Designing a minibinder for dynein light chain

The target is dynein light chain from Selaginella moellendorffii.

Target sequence: MSSSSSLSKLVRLKAADMGVTMQEHAFYCANQVLDAMDKLHCKRVAWTLKKEFDKAYGPAWHCIVGTSFGSYVTHSVGGFLYFSIGKVSVLLFQTAVELIEHH

Starting binder: EEITKDFGDEIVIIDRRGNRAVVFLKERRPDGAALPIGLAIITLDENGEPVVTLRPPPKLSPRQRRLFREAIREAIERLRARQ

Structure prediction before any mutation:
């Protein structure tokens, strides 16, 4: 369970299929983007996490951020993280990308 | 491939996946927990040149900055070595 020593906000892990270093990446990124905003903008948090994880770990990542939602998703092995940080819950997961050759 | 280097008060992690790498700098707290204080993502562009995206805290010590820069440099070397 990740706790908040360098993070300004309390993180509570809810479910994961993801390596610990990658989980800590998500917590760090989420905390920084939340700390930078003066009002909560859930879509901006989701966009930032998705873009960062695509860059760091390859596509295709998806992210949902909100105070209350239900979800059920299929994800790649090692590409699933569900946690809360401050007042929001974050679902971050990866799906496979099939390379399509263009003619 | 994940590489961990423990410098006592700092821990460096280099996590390479294909043509991408993530570098973490962590600081060991008095209670023993090691927490992230800096992060960099390194990718290679179409010309093979490194592109570094930083998420550093504004206040790394001189030692911490040196360790972080060295870790980024090593990550770049590893990406270019194709191993």
């Amino acid at each position: 369970m990740s706790s908040s020593s360098s993070l300004s906000k309390l993180v509570r892990l809810k479910a994961a299929d993801m390596g610990v270093t990658m989980q800590e990446h998500a917590f760090y990124c989420a905390n920084q983007v939340l700390d930078a905003m003066d009002k909560l903008h859930c879509k901006r948090v989701a966009w930032t996490l998705k873009k960062e994880f695509d860059k760091a770990y390859g596509p295709a990542w998806h992210c949902i951020v909100g105070t209350s939602f239900g979800s059920y998703v299929t994800h790649s092995v090692g590409g699933f993280l569900y946690f809360s940080i401050g007042k929001v819950s974050v679902l971050l997961f990866q799906t496979a990308v099939e390379l399509i050759e263009h003619h | 491939e994940e590489i961990t280097k423990d410098f006592g008060d700092e821990i460096v992690i280099i996590d390479r996946r294909g043509n991408r790498a993530v570098v973490f700098l962590k600081e060991r707290r008095p209670d023993g927990a090691a927490l992230p204080i800096g992060l960099a993502i390194i990718t290679l562009d179409e010309n093979g040149e490194p592109v570094v995206t930083l998420r550093p805290p504004p206040k790394l010590s001189p030692r911490q900055r040196r360790l972080f820069r060295e870790a980024i440099r090593e990550a770049i070397e590893r990406l270019r070595a194709r191993q």

All structures and binding outcomes here are computed predictions, not laboratory measurements.

Step 1. Q: The binder's Arg20 hydrogen-bonds to the target's Lys55 backbone and lies against Ala56, Tyr57 and Gly58, while its Leu39 rests on target His25 and Tyr28. How do Arg20Gln and Leu39Thr affect complex formation?
A: It is predicted to be disfavoured, so the starting design remains the baseline, the best design so far. The binder docks differently, with Gln20 bonding to the target's Tyr57 backbone and Thr39 making no lasting contact. The shorter side chains probably cover this surface less well.

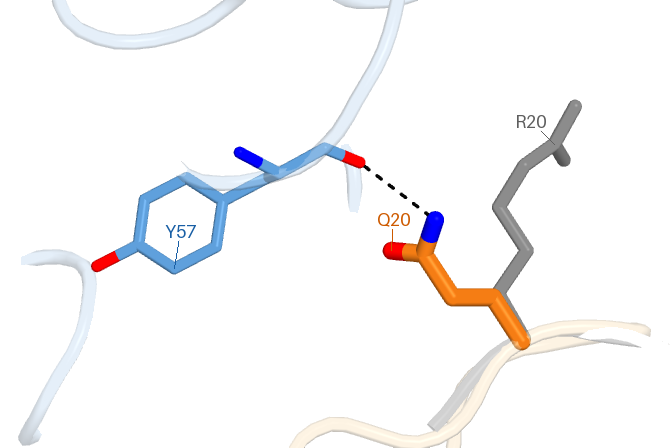
Arg20Gln near target Tyr57, with the designs superimposed and, as in every close-up, the old side chain gray, the new one orange and target residues blue. Throughout, dashed lines are the polar contacts of just the one model drawn; the discussion ignores those that don't recur across predictions.

Step 2. Q: Binder Glu2 hydrogen-bonds to target Thr21, and binder Val22 nestles against target His25, Ala56 and Tyr57. What verdict would you give Glu2Gln with Val22Thr?
A: Strongly unfavourable; predicted binding falls sharply and the baseline stays. No reliable docking emerges. Threonine resembles valine in shape, but burying its hydroxyl in a largely nonpolar patch may be costly. Glu2Gln could also contribute.

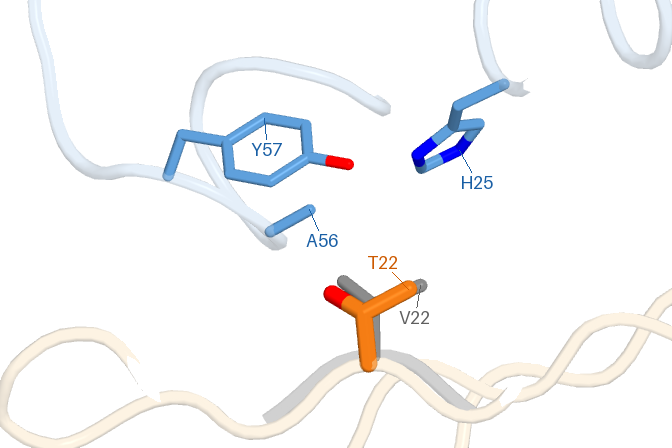
Val22Thr overlaid on the baseline complex, beside target His25, Ala56 and Tyr57.

Step 3. Q: Neither Glu27 nor Leu54, both in binder strands, keeps contact with the target. How do Glu27Arg and Leu54Arg alter recognition?
A: Predicted recognition improves, and this variant becomes the baseline. Neither arginine engages the target steadily, so contacts do not explain the gain.

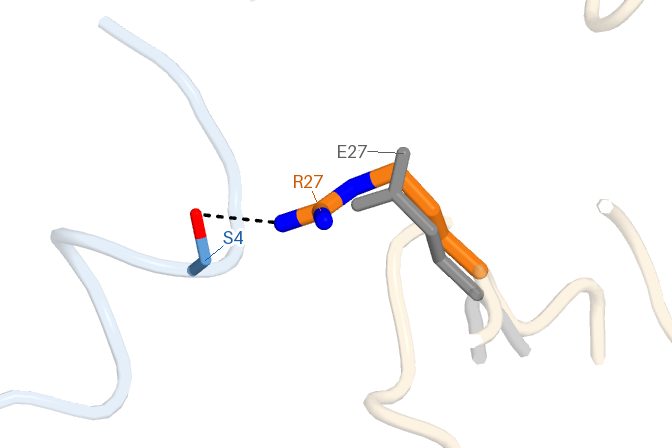
Glu27Arg, shown with target Ser4.

Step 4. Q: The binder's Leu35, in its fourth strand, and Pro57, in a loop, have no stable target contacts. Is Leu35Glu with Pro57Glu harmful or helpful?
A: Helpful, by the prediction, and both swaps join the baseline. Glu35 now lies against target Ser6, while Glu57 stays free. Binder Arg17 reaches target Met22, and binder Arg55 loses its packing against target Glu52. A polar side chain may suit the target's serine-rich tail, though the two swaps cannot be separated.

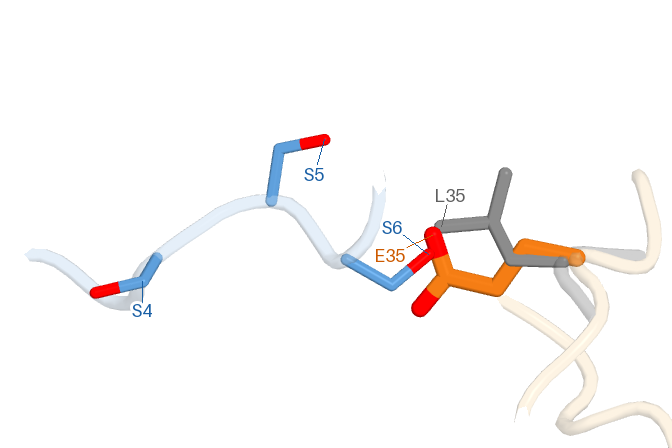
Leu35Glu beside target Ser4, Ser5 and Ser6.

Step 5. Q: Binder Glu35 touches target Ser6, binder Gly38 grazes target Tyr28, and binder Thr53 hydrogen-bonds to target Lys55. Does a variant with Glu35Lys, Gly38Ser and Thr53Asp bind better?
A: No, it is predicted to be far worse, and is dropped. Asp53 forms a salt bridge with target Lys55 and Ser38 still grazes Tyr28, but Lys35 lets go. The binder shifts, and its Arg17, Phe24 and Arg55 each lose a contact. One new charge pair apparently cannot offset the wider disturbance.

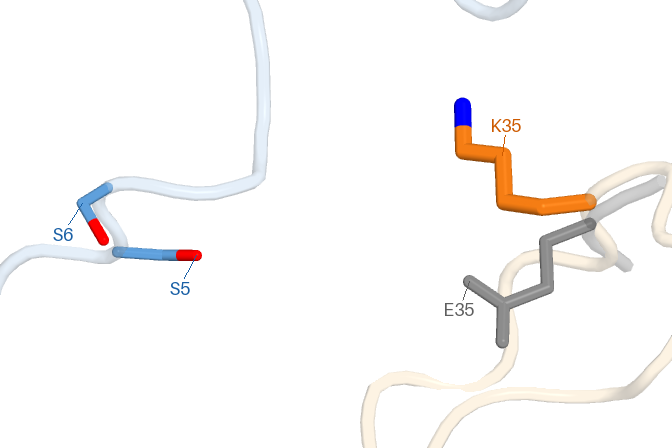
Glu35Lys near target Ser5 and Ser6.

Step 6. Q: Binder Val22 sits against target His25, Ala56 and Tyr57, and its strand neighbour Phe24 covers target Thr21, Glu24, His25 and Tyr28. Predict the effect of Val22Ser and Phe24Tyr on complex formation.
A: It is predicted to be strongly disfavoured, with no dependable placement of the binder. The baseline holds. Both swaps bring hydroxyls into closely packed sites, probably at the cost of shedding water without finding a bonding partner.

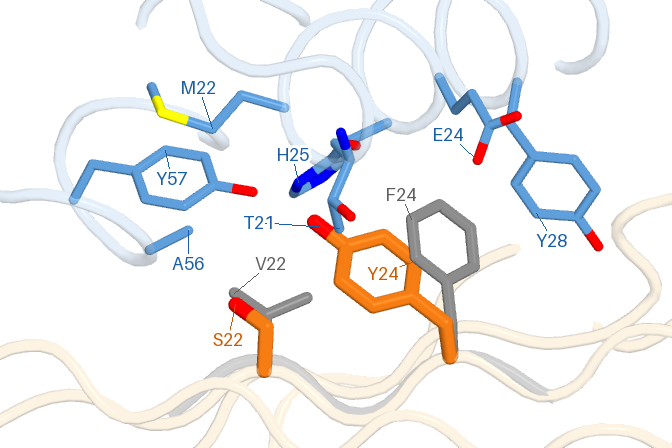
Phe24Tyr and Val22Ser overlaid on the baseline complex, with target Thr21, Glu24, His25, Tyr28, Ala56 and Tyr57.

Step 7. Q: Along the binder's fourth strand, Glu35 meets target Ser6, Gly38 brushes target Tyr28, and Leu39 rests on target His25 and Tyr28. What is your verdict on Glu35Asp, Gly38Arg and Leu39Ile?
A: Very unfavourable; modelled binding drops steeply, so none is kept. The binder lands in another orientation, with Ile39 on target Tyr57 and neither Asp35 nor Arg38 engaged. Bulk at 38 or altered branching at 39 may spoil the fit around Tyr28.

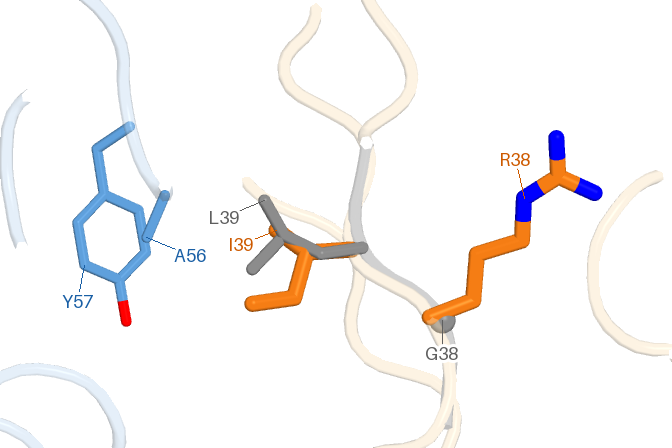
Leu39Ile and Gly38Arg near target Ala56 and Tyr57, with the designs superimposed.

Step 8. Q: Binder Leu39 contacts target His25 and Tyr28, while binder Ile41 fits among target His25, Glu52, Lys55 and Ala56. How do Leu39His and Ile41Phe change recognition?
A: Predicted recognition worsens greatly, and the baseline stands. The variant has no trustworthy bound arrangement. Histidine is more polar than leucine and phenylalanine bulkier than isoleucine, so either ring could disrupt packing against the target's helices.

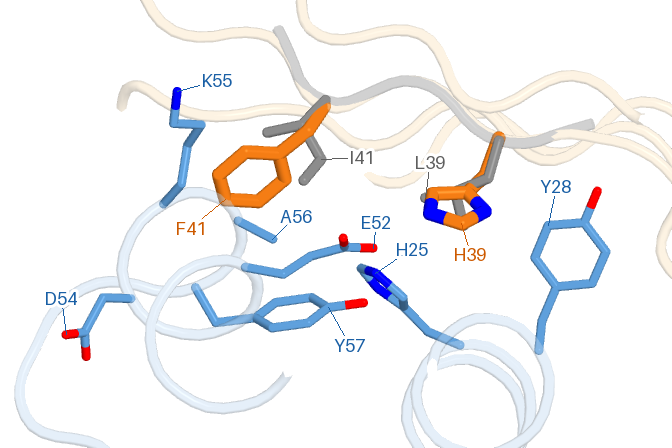
Ile41Phe and Leu39His overlaid on the baseline complex, with target His25, Tyr28, Glu52, Lys55, Ala56 and Tyr57.

Step 9. Q: Binder Pro36 leans on target Tyr28, whereas binder Lys5 and Phe7 make no sustained contact. Do Lys5Leu, Phe7Tyr and Pro36Ile harm or help?
A: They are predicted to help, and all enter the baseline. Ile36 spans target Glu24 and Tyr28, and binder Glu35 gains a hydrogen bond to the target's Ser6 backbone. Leu5 and Tyr7 stay off the interface, and binder Glu2, Arg17 and Phe24 each give up a contact. Isoleucine suits a strand and offers more nonpolar surface, a plausible but unisolated cause.

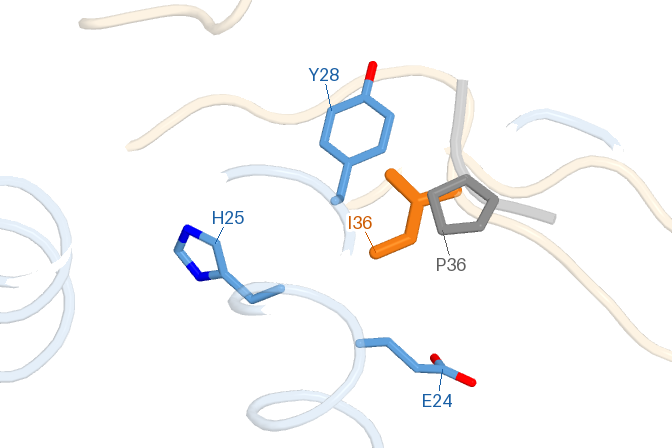
Pro36Ile beside target Glu24, His25 and Tyr28.

Step 10. Q: Binder Thr43 just reaches target Lys55, while binder Arg16 and Ala71 lack steady contacts. Is the Arg16Leu, Thr43Ile and Ala71Gly variant the better binder?
A: No, it is predicted to be comparable, and the baseline is retained. Ile43 presses against target Lys55, while Leu16 and Gly71 remain unengaged. Binder Glu2 regains its bond to target Thr21 as binder Glu35 loses its bond to Ser6, so small changes may cancel.

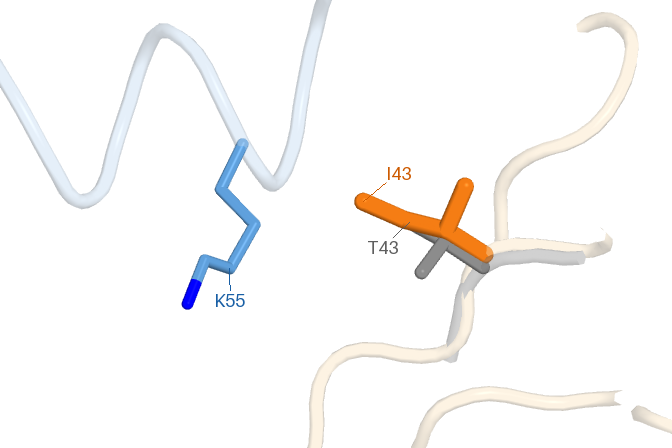
Thr43Ile beside target Lys55.

Step 11. Q: Binder Arg29 skims target Ser4 and Ser5, and binder Thr43 skims target Lys55. What do Arg29Leu and Thr43Ile do to complex formation?
A: They are predicted to leave it essentially unaffected and are not adopted. Leu29 loses touch with the target's tail, and Ile43 again meets Lys55. Both contacts seem peripheral.

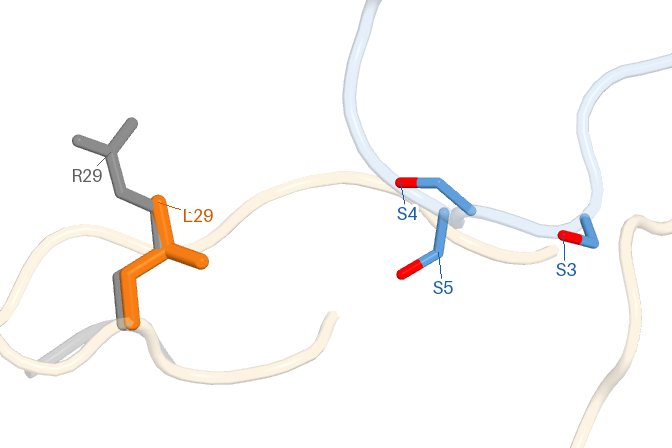
Arg29Leu near target Ser3, Ser4 and Ser5.

Step 12. Q: Binder Thr43 lightly touches target Lys55, and Glu77, in the binder's helix, has no regular target partner. How would you judge Thr43Ile with Glu77Arg?
A: Neutral; computed binding is about flat, and the baseline stays. Ile43 lies on target Lys55, Arg77 is free, and binder Glu2 bonds to target Thr21. With varied companions giving the same result, extra packing at 43 appears to add little.

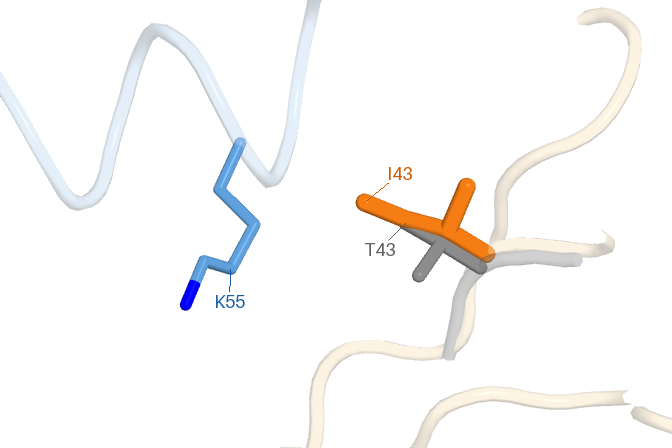
Thr43Ile with target Lys55.

Step 13. Q: Binder Ile13 grazes target Thr21, binder Phe24 covers target Thr21 and His25, and binder Leu39 bridges target His25 and Tyr28. How do Ile13Val, Phe24Pro and Leu39Ile affect recognition?
A: Recognition is predicted to be much poorer, so they are discarded. Val13 loses contact, Pro24 hardly reaches Thr21, and Ile39 keeps only His25. Binder Ile37 and Ile41 gain contacts with target Tyr28 and His25 respectively, but binder Arg55 loses its bond to target Gln32. Proline removes the aromatic ring and a backbone hydrogen-bond donor, probably weakening both interface and strand.

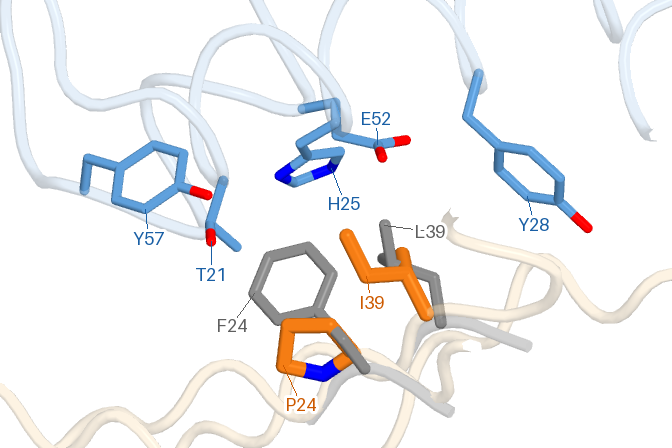
Leu39Ile and Phe24Pro with target Thr21, His25, Tyr28, Glu52 and Tyr57.

Step 14. Q: Binder Phe24 lies on target Thr21 and His25, binder Glu35 bonds to target Ser6, and binder Ile36 spans target Glu24 and Tyr28. Are Phe24Tyr, Glu35Leu and Ile36Thr together harmful or helpful?
A: Very harmful, the prediction suggests, and the baseline holds. No credible complex forms. Leucine cannot make glutamate's side-chain hydrogen bonds, and the other swaps add hydroxyls at packing sites. Tyr24 also featured in step 6, making it suspect, though never tested alone.

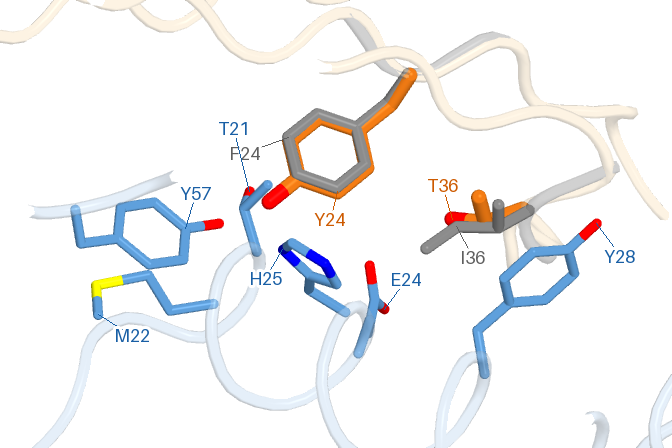
Ile36Thr and Phe24Tyr overlaid on the baseline complex, with target Thr21, Glu24, His25 and Tyr28.

Step 15. Q: Binder Lys26 forms a salt bridge with target Glu24. Binder Arg55 pairs with target Glu52, bonds to Gln32 and rests on Tyr28. Do Lys26Arg and Arg55Glu make a better binder?
A: No, it is predicted to be worse, and is set aside. Arg26 preserves its salt bridge and binder Glu2 bonds to target Thr21, but Glu55 merely brushes Gln32. The charge reversal near target Glu52 is the likelier cause.

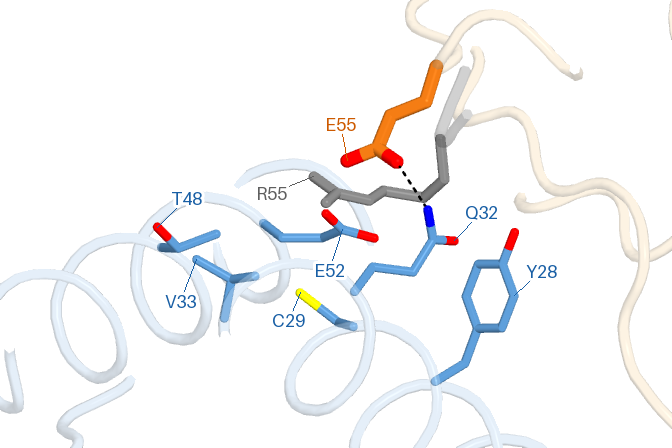
Arg55Glu with target Tyr28, Cys29, Gln32, Val33, Thr48 and Glu52.

Step 16. Q: Binder Arg20 bonds to the backbone of target Asp54 and Lys55 and lies along Tyr57 and Gly58, while binder Arg29 skims target Ser4 and Ser5. Predict how Arg20Leu and Arg29Gln affect complex formation.
A: It is predicted to be heavily disfavoured, without a convincing docked structure, so the baseline remains. Losing Arg29 was tolerated in step 11, which points towards position 20. Arginine can donate hydrogen bonds to the carbonyls at the end of a target helix, whereas a leucine side chain cannot.

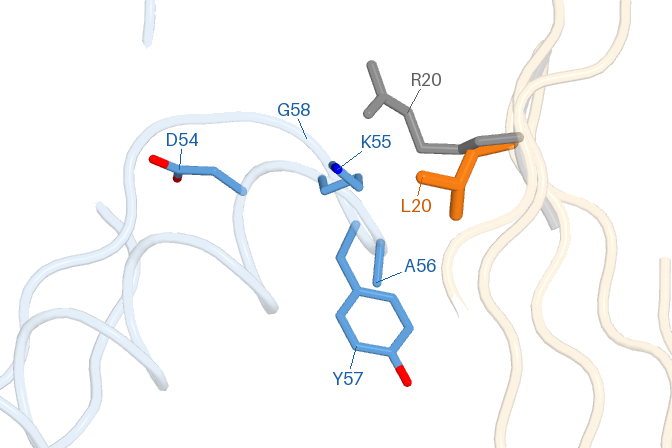
Arg20Leu overlaid on the baseline complex, beside target Asp54, Lys55, Ala56, Tyr57 and Gly58.

Step 17. Q: Binder Ala34 makes no persistent contact, and the backbone of binder Pro56 bonds to target Gln32. What verdict do Ala34Trp and Pro56His earn?
A: Unfavourable; predicted binding declines, and neither is kept. Trp34 finds no partner. His56 touches and bonds to target Tyr28 and Gln32, and binder Arg54 pairs with target Glu52. However, binder Glu35, Thr53 and Arg55 lose contacts with target Ser6, Lys55 and Gln32 respectively. The new interactions seem to displace more useful ones.

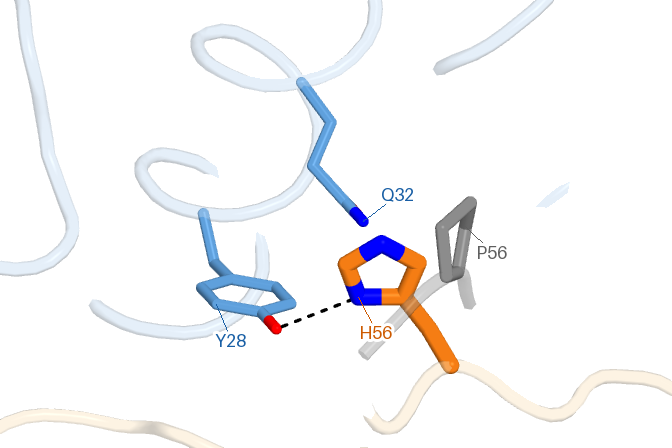
Pro56His beside target Tyr28 and Gln32.

The best design is the baseline from step 9, carrying Lys5Leu, Phe7Tyr, Glu27Arg, Leu35Glu, Pro36Ile, Leu54Arg and Pro57Glu. It is predicted to bind far better than the start, with a confidently modelled interface.

Final binder: EEITLDYGDEIVIIDRRGNRAVVFLKRRRPDGAAEIIGLAIITLDENGEPVVTRRPEPKLSPRQRRLFREAIREAIERLRARQ

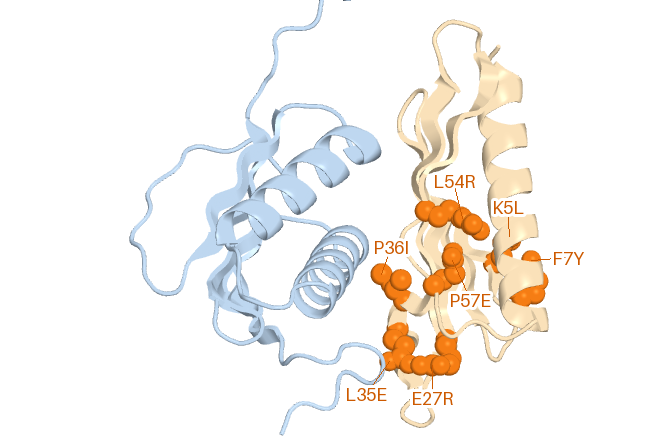
The whole final complex, with the target pale blue, the binder pale orange and side chains that differ from the start as orange spheres.

What does this target want? The predictions favour nonpolar binder side chains against its helices: Val22 on target Ala56 and Tyr57, Phe24 on Thr21 and His25, Ile36 on Glu24 and Tyr28, Leu39 on His25 and Tyr28, and Ile41 on Glu52, Lys55 and Ala56. Around these, they favour polar partners: binder Arg20 for the target's Asp54 and Lys55 backbone, Arg55 for Glu52 and Gln32, a positive charge at 26 for Glu24, Glu35 for Ser6, and Thr53 for Lys55. Binder Pro56 adds a backbone bond to target Gln32.

Since swaps always came in groups, individual preferences are inferences. The predictions argue against hydroxyls at binder positions 22, 24, 36 and 39, proline at 24, larger residues at 38 or 41, reshaping Leu39, and giving up arginine at 20 or 55. Extra contacts, as at 43 or 56, bring no predicted gain in these variants, so preserving the central fit appears to matter more.